Substitutions in a nanobody against a PadR family regulator

The target was a PadR family transcriptional regulator from Actinomycetes, possibly just one domain of it. The site lay on its helices and mixed hydrophobic side chains with polar and charged ones.

Target sequence: MDGIFEKPGRPAEAQLSTARMLLAQFITQIDEFEDMNRQQRRTPRGRDLASRIYGLREGRAKWQARVVELEAQIEEAS

Starting nanobody (VHH): QLQLVESGGGLVQPGGSLRLSCEASGFAVSTNDMYWYRQAPGKQRELVAFITSDGSTNYADSVKGRFTISRDNAKNTVYLQMNSLRPEDTAIYYCAKIDLLSPDNRPYWGKGTPVTVSS

Predicted complex (target, then binder):
């Protein structure tokens, strides 16, 4: 039962709320890493973000697409 | 030039309340998604709440029922009403502007306002 956060029948507005929260968190972590200079990237936090940056960028793309999809569903229902 | 100025932080006892303000210039809060984040010493900056341009609000689970985000478009200001404060809410609170769907979705951060919850 993977994907318990995507149960069928949840209101699109509740799904959109979750997607926006996740997308904002991905954006923030990517921004933190991209703003680091070389010295900051050598710290434990910098090394952690560097090890995950490709996954973070993929997560941003996934949740950005999901936000767009959900916004379209809500607009059509209105 | 864009500017976000947070205010209203301070020292408060557990169970107390504070209202944070974020005054924006260079853009209209009414047409932008606006965010509150917080960062405790040694921890990641974490999302607290946001209000979308159409007025929808969202909250982190840790603050639901205790914090309320709102805005006053005439004053170009976003607020965070914080009730039932706990020591775990101690952090620097940052206002941010983020456009989630534009090619340039980098957050624009305010300077932050410190909040300390201690007995």
């Amino acid at each position: 039962m993977d994907g318990i956060f995507e149960k069928p029948g949840r209101p699109a507005e509740a799904q959109l709320s979750t997607a926006r929260m996740l997308l904002a968190q991905f954006i923030t972590q990517i921004d933190e890493f991209e703003d680091m200079n070389r010295q900051q990237r050598r710290t434990p936090r910098g090394r952690d973000l560097a090890s995950r940056i490709y996954g973070l960028r993929e997560g941003r793309a996934k949740w950005q697409a999901r936000v767009v999809e959900l916004e379209a569903q809500i607009e059509e229902a209105s | 030039q864009l500017q976000l100025v947070e205010s209203g932080g301070g020292l408060v006892q557990p169970g107390g309340s504070l209202r944070l303000s974020c005054e924006a210039s260079g853009f209209a809060v009414s047409t932008n998604d606006m965010y509150w984040y917080r960062q405790a010493p040694g921890k990641q900056r974490e999302l607290v709440a946001f209000i979308t341009s159409d007025g929808s609000t969202n909250y982190a689970d840790s603050v639901k029922g205790r914090f309320t985000i709102s805005r006053d478009n005439a004053k170009n200001t976003v607020y965070l009403q914080m009730n039932s404060l706990r020591p775990e809410d101690t952090a620097i609170y940052y206002c941010a502007k983020i456009d989630l769907l534009s090619p340039d979705n980098r957050p624009y951060w305010g300077k932050g306002t410190p909040v300390t919850v201690s007995s």

Numbering runs sequentially along each chain and follows no antibody scheme. All structures and outcomes here came from computational prediction, so real binding may differ. Each mutant was made from, and compared with, the best design so far, called the incumbent.

1. I98V and L101E changed two residues in the nanobody's CDR3, where I98 had rested on target I27 and L101 on target V68. The mutant was a poorer predicted binder. It could not be placed reliably on the target. Shortening one hydrophobic side chain and charging the other may both have cost packing.

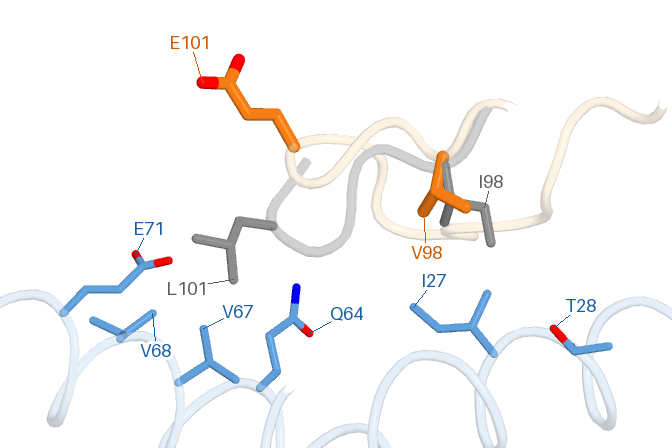
I98V and L101E overlaid on the earlier pose near target I27 and V68, with old side chains gray, new ones orange and target residues blue. Dashes in these pictures mark polar contacts in a single prediction; the text follows the consensus of the predictions, so the two can differ.

2. N58H replaced a CDR2 residue hydrogen-bonded to target S17, and N105D a CDR3 residue lying against target I27. By the score, the pair was inferior. No dependable complex emerged. Histidine may have fitted the hydrogen bond badly, or aspartate may have been costly to bury beside isoleucine.

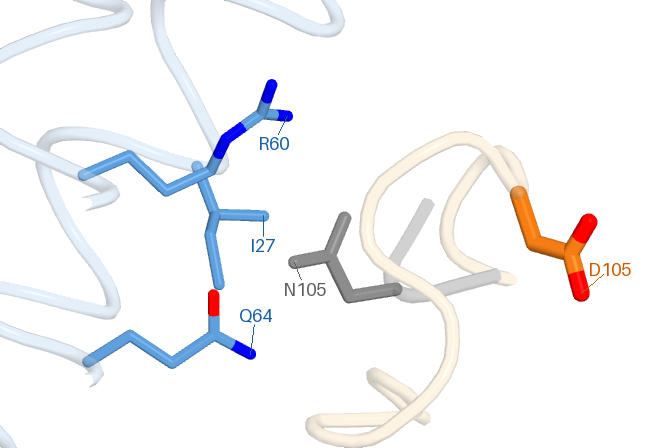
N105D overlaid on the earlier pose, with target I27, R60 and Q64.

3. T52E and N105V altered the CDR2 threonine touching target R20 and the asparagine on target I27. This made a poorer predicted binder, with an uncertain orientation. Glutamate near arginine and valine near isoleucine looked complementary, so simple chemistry did not explain the loss.

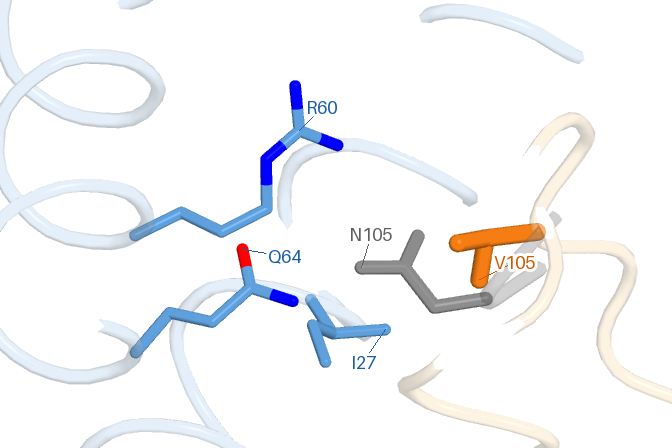
N105V superimposed on the earlier pose beside target I27, R60 and Q64.

4. Y59R changed a CDR2 residue that only grazed target M21, while L101V shortened the leucine on target V68. The mutant was far superior by the score and became the incumbent. V101 packed against target Q64, V67 and V68, with a backbone hydrogen bond to Q64, and nanobody F50 gained contact with target S17. R59 still only grazed M21. The broader packing offered one explanation, but this mutant alone could not separate the two substitutions.

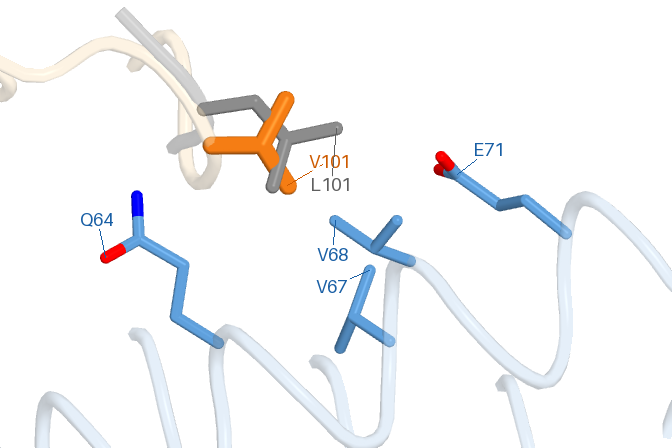
L101V with target Q64, V67, V68 and E71.

5. F50N removed the CDR2 ring that lay across target S17, R20 and M21. The result was a far poorer predicted binder, with no trustworthy placement. A small polar amide probably could not replace the ring's broad contact with methionine and the aliphatic stem of arginine.

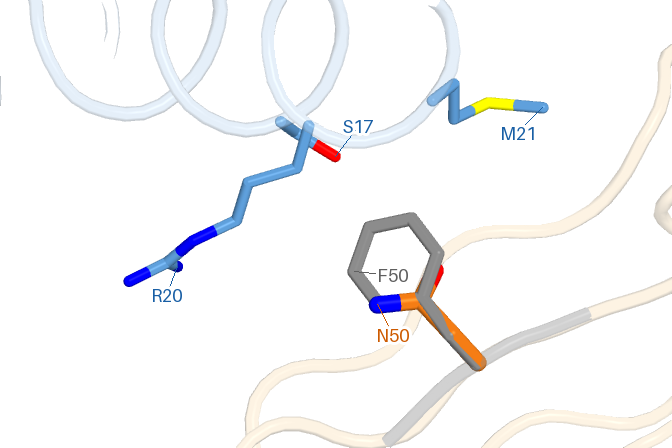
F50N overlaid on the earlier pose against target S17, R20 and M21.

6. V101L restored leucine where valine had touched target Q64, V67 and V68. It was a better predicted binder and was carried forward. Leucine covered the same residues without the backbone hydrogen bond, perhaps filling the patch more fully. The new incumbent differed from the start only by Y59R, which therefore earned the credit for the earlier gain, although its marginal contact did not explain why.

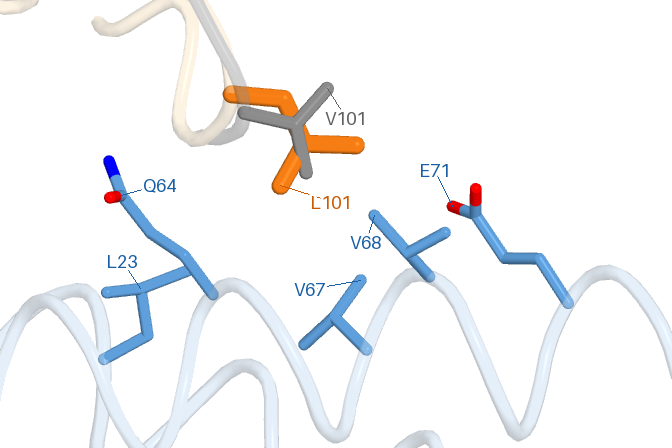
V101L among target L23, Q64, V67 and V68.

7. P107R replaced the CDR3 proline seated against target I27 and D31. The mutant was far inferior by the score, and its binding mode was unresolved. Despite the nearby acid, a long, flexible arginine probably sacrificed the compact fit or backbone restraint of proline.

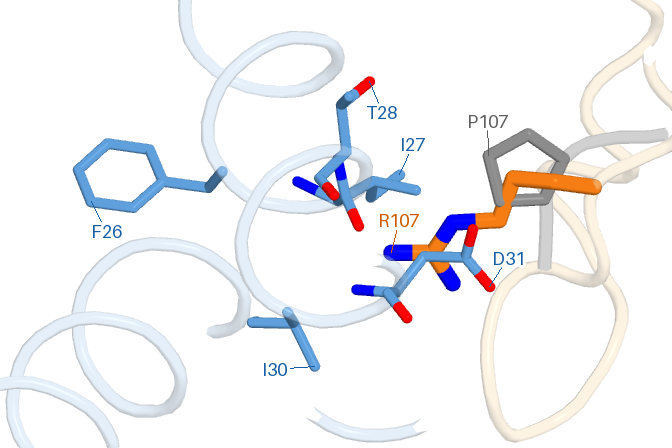
P107R laid onto the earlier pose near target I27, T28 and D31.

8. T52S, R59K and L101E changed the threonine on target R20, the arginine brushing target M21, and the leucine on target Q64, V67 and V68. Together they gave a far poorer predicted binder that lacked a reliable pose. Both mutants carrying L101E had now lost, consistent with a charge being unwelcome against the target's valines, though neither isolated it.

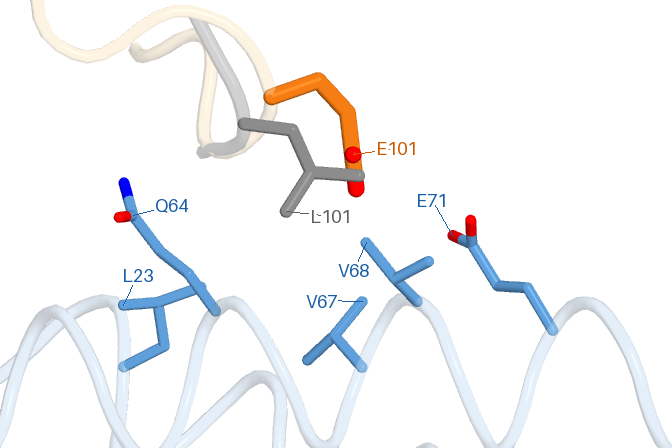
L101E overlaid on the earlier pose, with target Q64, V67, V68 and E71.

9. T52Q, L101M and R106H came next. T52 had touched target R20, L101 had covered target Q64, V67 and V68, and R106 in CDR3 had formed salt bridges with target D31 and D35. The score rated this mutant far inferior. Its contacts could not be established, but histidine, shorter and mostly neutral, was unlikely to preserve those bridges.

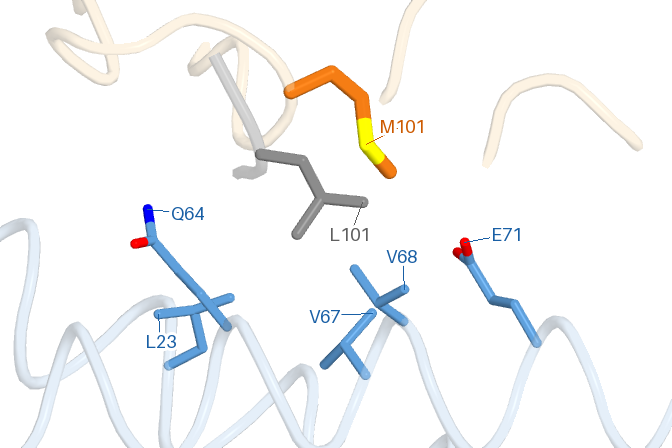
L101M superimposed on the earlier pose beside target Q64, V67 and V68.

10. L100R and P107I both fell in CDR3. L100 had packed against target R20, L23, A24 and I27, with a backbone hydrogen bond to Q64, and P107 had met target I27 and D31. The mutant was a poorer predicted binder. I107 kept proline's partners, while R100 touched target L23 and formed a salt bridge with E71 but sat near the like charge of target R20. Nanobody T52 and D54 gained polar contacts with R20, whereas Y37 lost its hydrogen bond to the target A24 backbone, and L47 and N58 lost packing on target Q25 and S17, respectively. Repulsion and lost packing probably outweighed the gains.

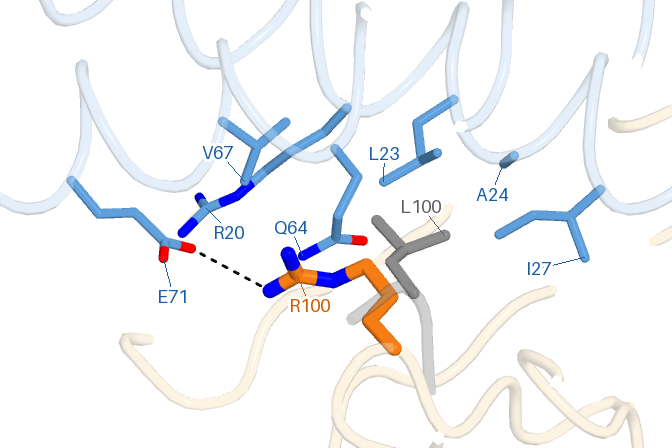
L100R with target R20, L23, A24, I27 and E71.

11. L100I and L101S changed the adjacent leucines, the first on target R20, L23, A24 and I27, the second on target Q64, V67 and V68. This combination was far inferior by the score. The nanobody shifted, I100 lacked the contact with target A24 and the backbone hydrogen bond to Q64, and S101 scarcely reached Q64. The loop apparently depended on leucine's shape or bulk at one or both positions.

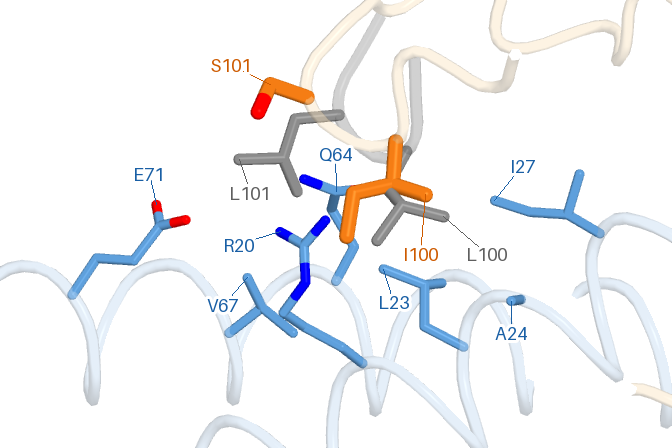
L100I and L101S near target L23, A24, I27 and Q64.

12. F50Y added a hydroxyl to the ring resting on target R20 and M21. That alone made a far poorer predicted binder, with no convincing pose. The ring may have occupied a snug space with neither room nor a hydrogen-bond partner for the hydroxyl.

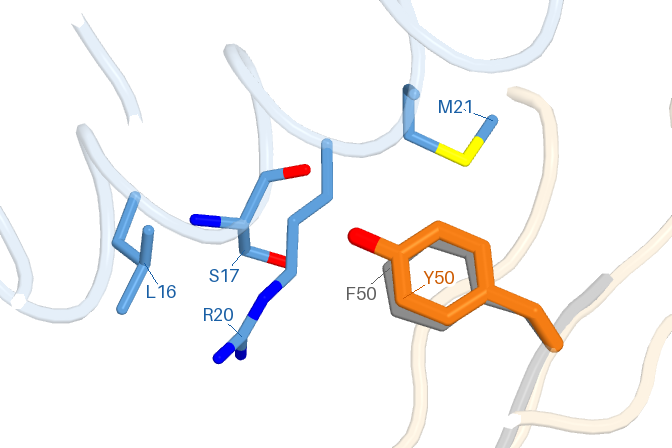
F50Y overlaid on the earlier pose by target S17, R20 and M21.

13. F50Y was paired with R106K, changing both the ring on target R20 and M21 and the arginine bridging target D31 and D35. By the score the mutant was far inferior, and its position remained uncertain. Lysine kept the charge but lacked arginine's forked head. Since F50Y had been harmful alone, little could be inferred about R106K.

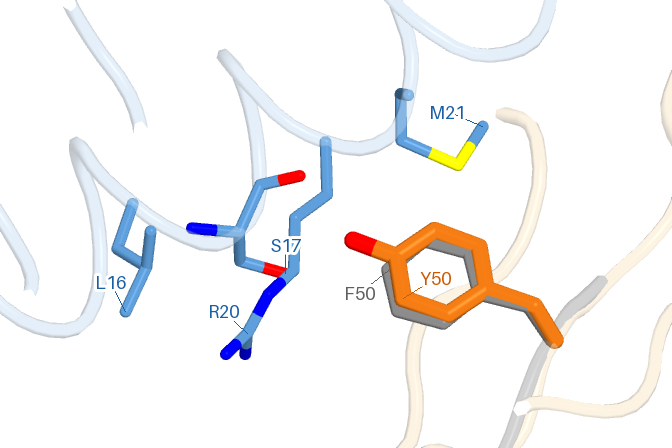
F50Y from the double mutant, laid onto the earlier pose near target R20 and M21.

14. S56D and T57I in CDR2 accompanied D99N in CDR3. Neither S56 nor D99 had made a consistent contact, and T57 had only brushed target S17. The mutant was a better predicted binder and became the incumbent. D56 packed against and hydrogen-bonded to target S17, and both it and nanobody D54 formed salt bridges with target R20. I57 stayed marginal, and N99 found no steady partner. Acids around the arginine plausibly drove the gain, though no substitution was tested alone.

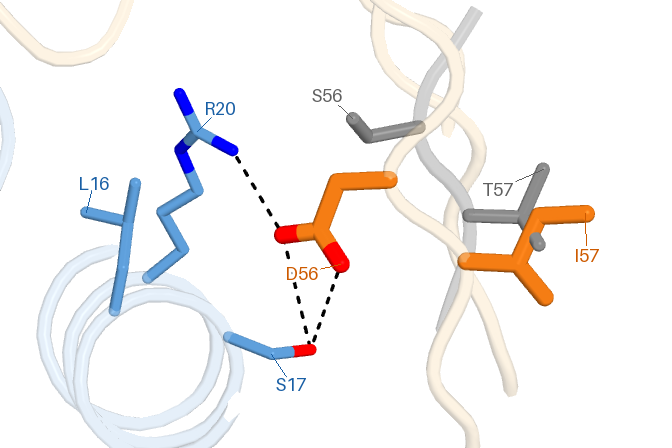
S56D and T57I with target L16, S17 and R20.

15. T52I, D56Y and L100I changed residues that all contacted target R20. D56 had also engaged target S17, and L100 target L23, A24 and I27. A far poorer predicted binder resulted. In a shifted pose, I52 still touched R20, Y56 kept only packing on S17, and I100 again missed A24. Nanobody D54 lost its salt bridge, and Y37 its hydrogen bond to target T28. Lost charge pairing and the altered branching at position 100 were both plausible causes.

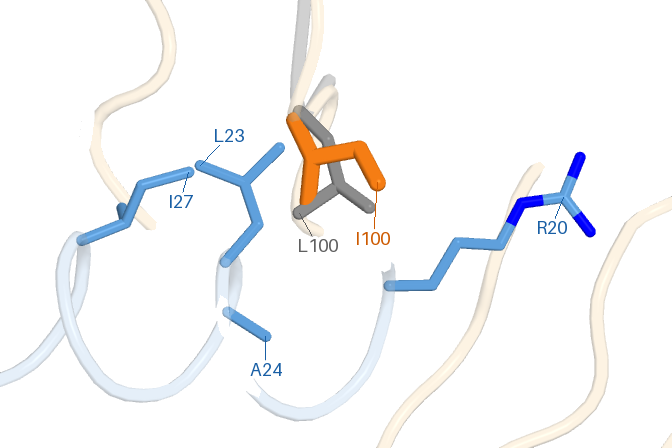
L100I against target R20, L23, A24 and I27.

16. N58V, N105F and R106D replaced the asparagine on target S17 and M21, the asparagine on target I27, and the arginine paired with target D31 and D35. The mutant proved far inferior by the score, and no reliable arrangement was found. Aspartate probably repelled the target's acids, and valine could not supply asparagine's side-chain hydrogen bonding.

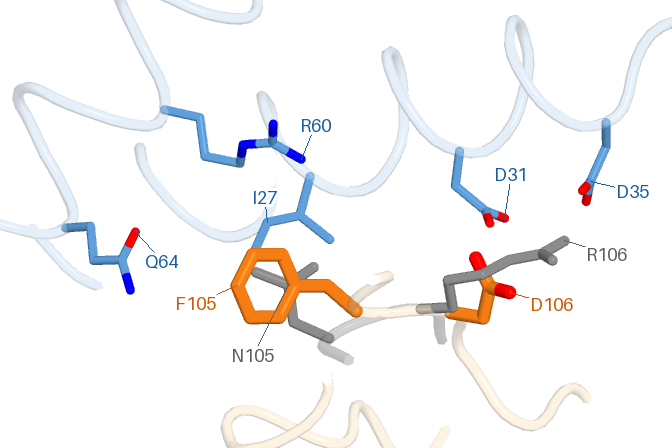
N105F and R106D overlaid on the earlier pose near target I27, D31 and D35.

The best design was mutant 14, a far better predicted binder than the start, with a confidently modelled interface. It carried S56D, T57I, Y59R and D99N.

Final sequence: QLQLVESGGGLVQPGGSLRLSCEASGFAVSTNDMYWYRQAPGKQRELVAFITSDGDINRADSVKGRFTISRDNAKNTVYLQMNSLRPEDTAIYYCAKINLLSPDNRPYWGKGTPVTVSS

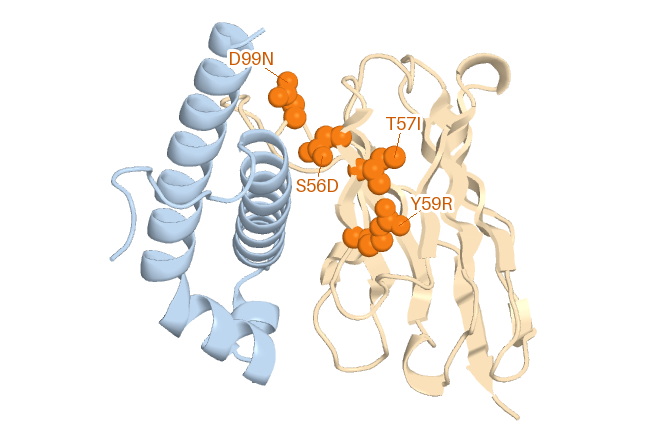
The whole final complex, with the target pale blue, the nanobody pale orange and side chains that differ from the start as orange spheres.

Against this target, the predictions favored a closely fitted hydrophobic center: nanobody F50 on target R20 and M21, L100 on target L23, A24 and I27, and L101 on target V67 and V68. Nanobody I98, N105 and P107 also gathered around target I27, while framework Y37 and W109 met target T28. Around that center they favored complementary polar groups, with nanobody D54 and D56 at target R20, N58 at target S17, and R106 at target D31 and D35. Arginine was preferred to tyrosine at nanobody position 59, for reasons the contacts did not reveal.

The clearest things to avoid, by these predictions, were asparagine or tyrosine at nanobody position 50 and arginine at 107. Combined substitutions also argued, less directly, against charged, small polar or differently branched replacements for the two leucines, and against removing the positive charge at 106.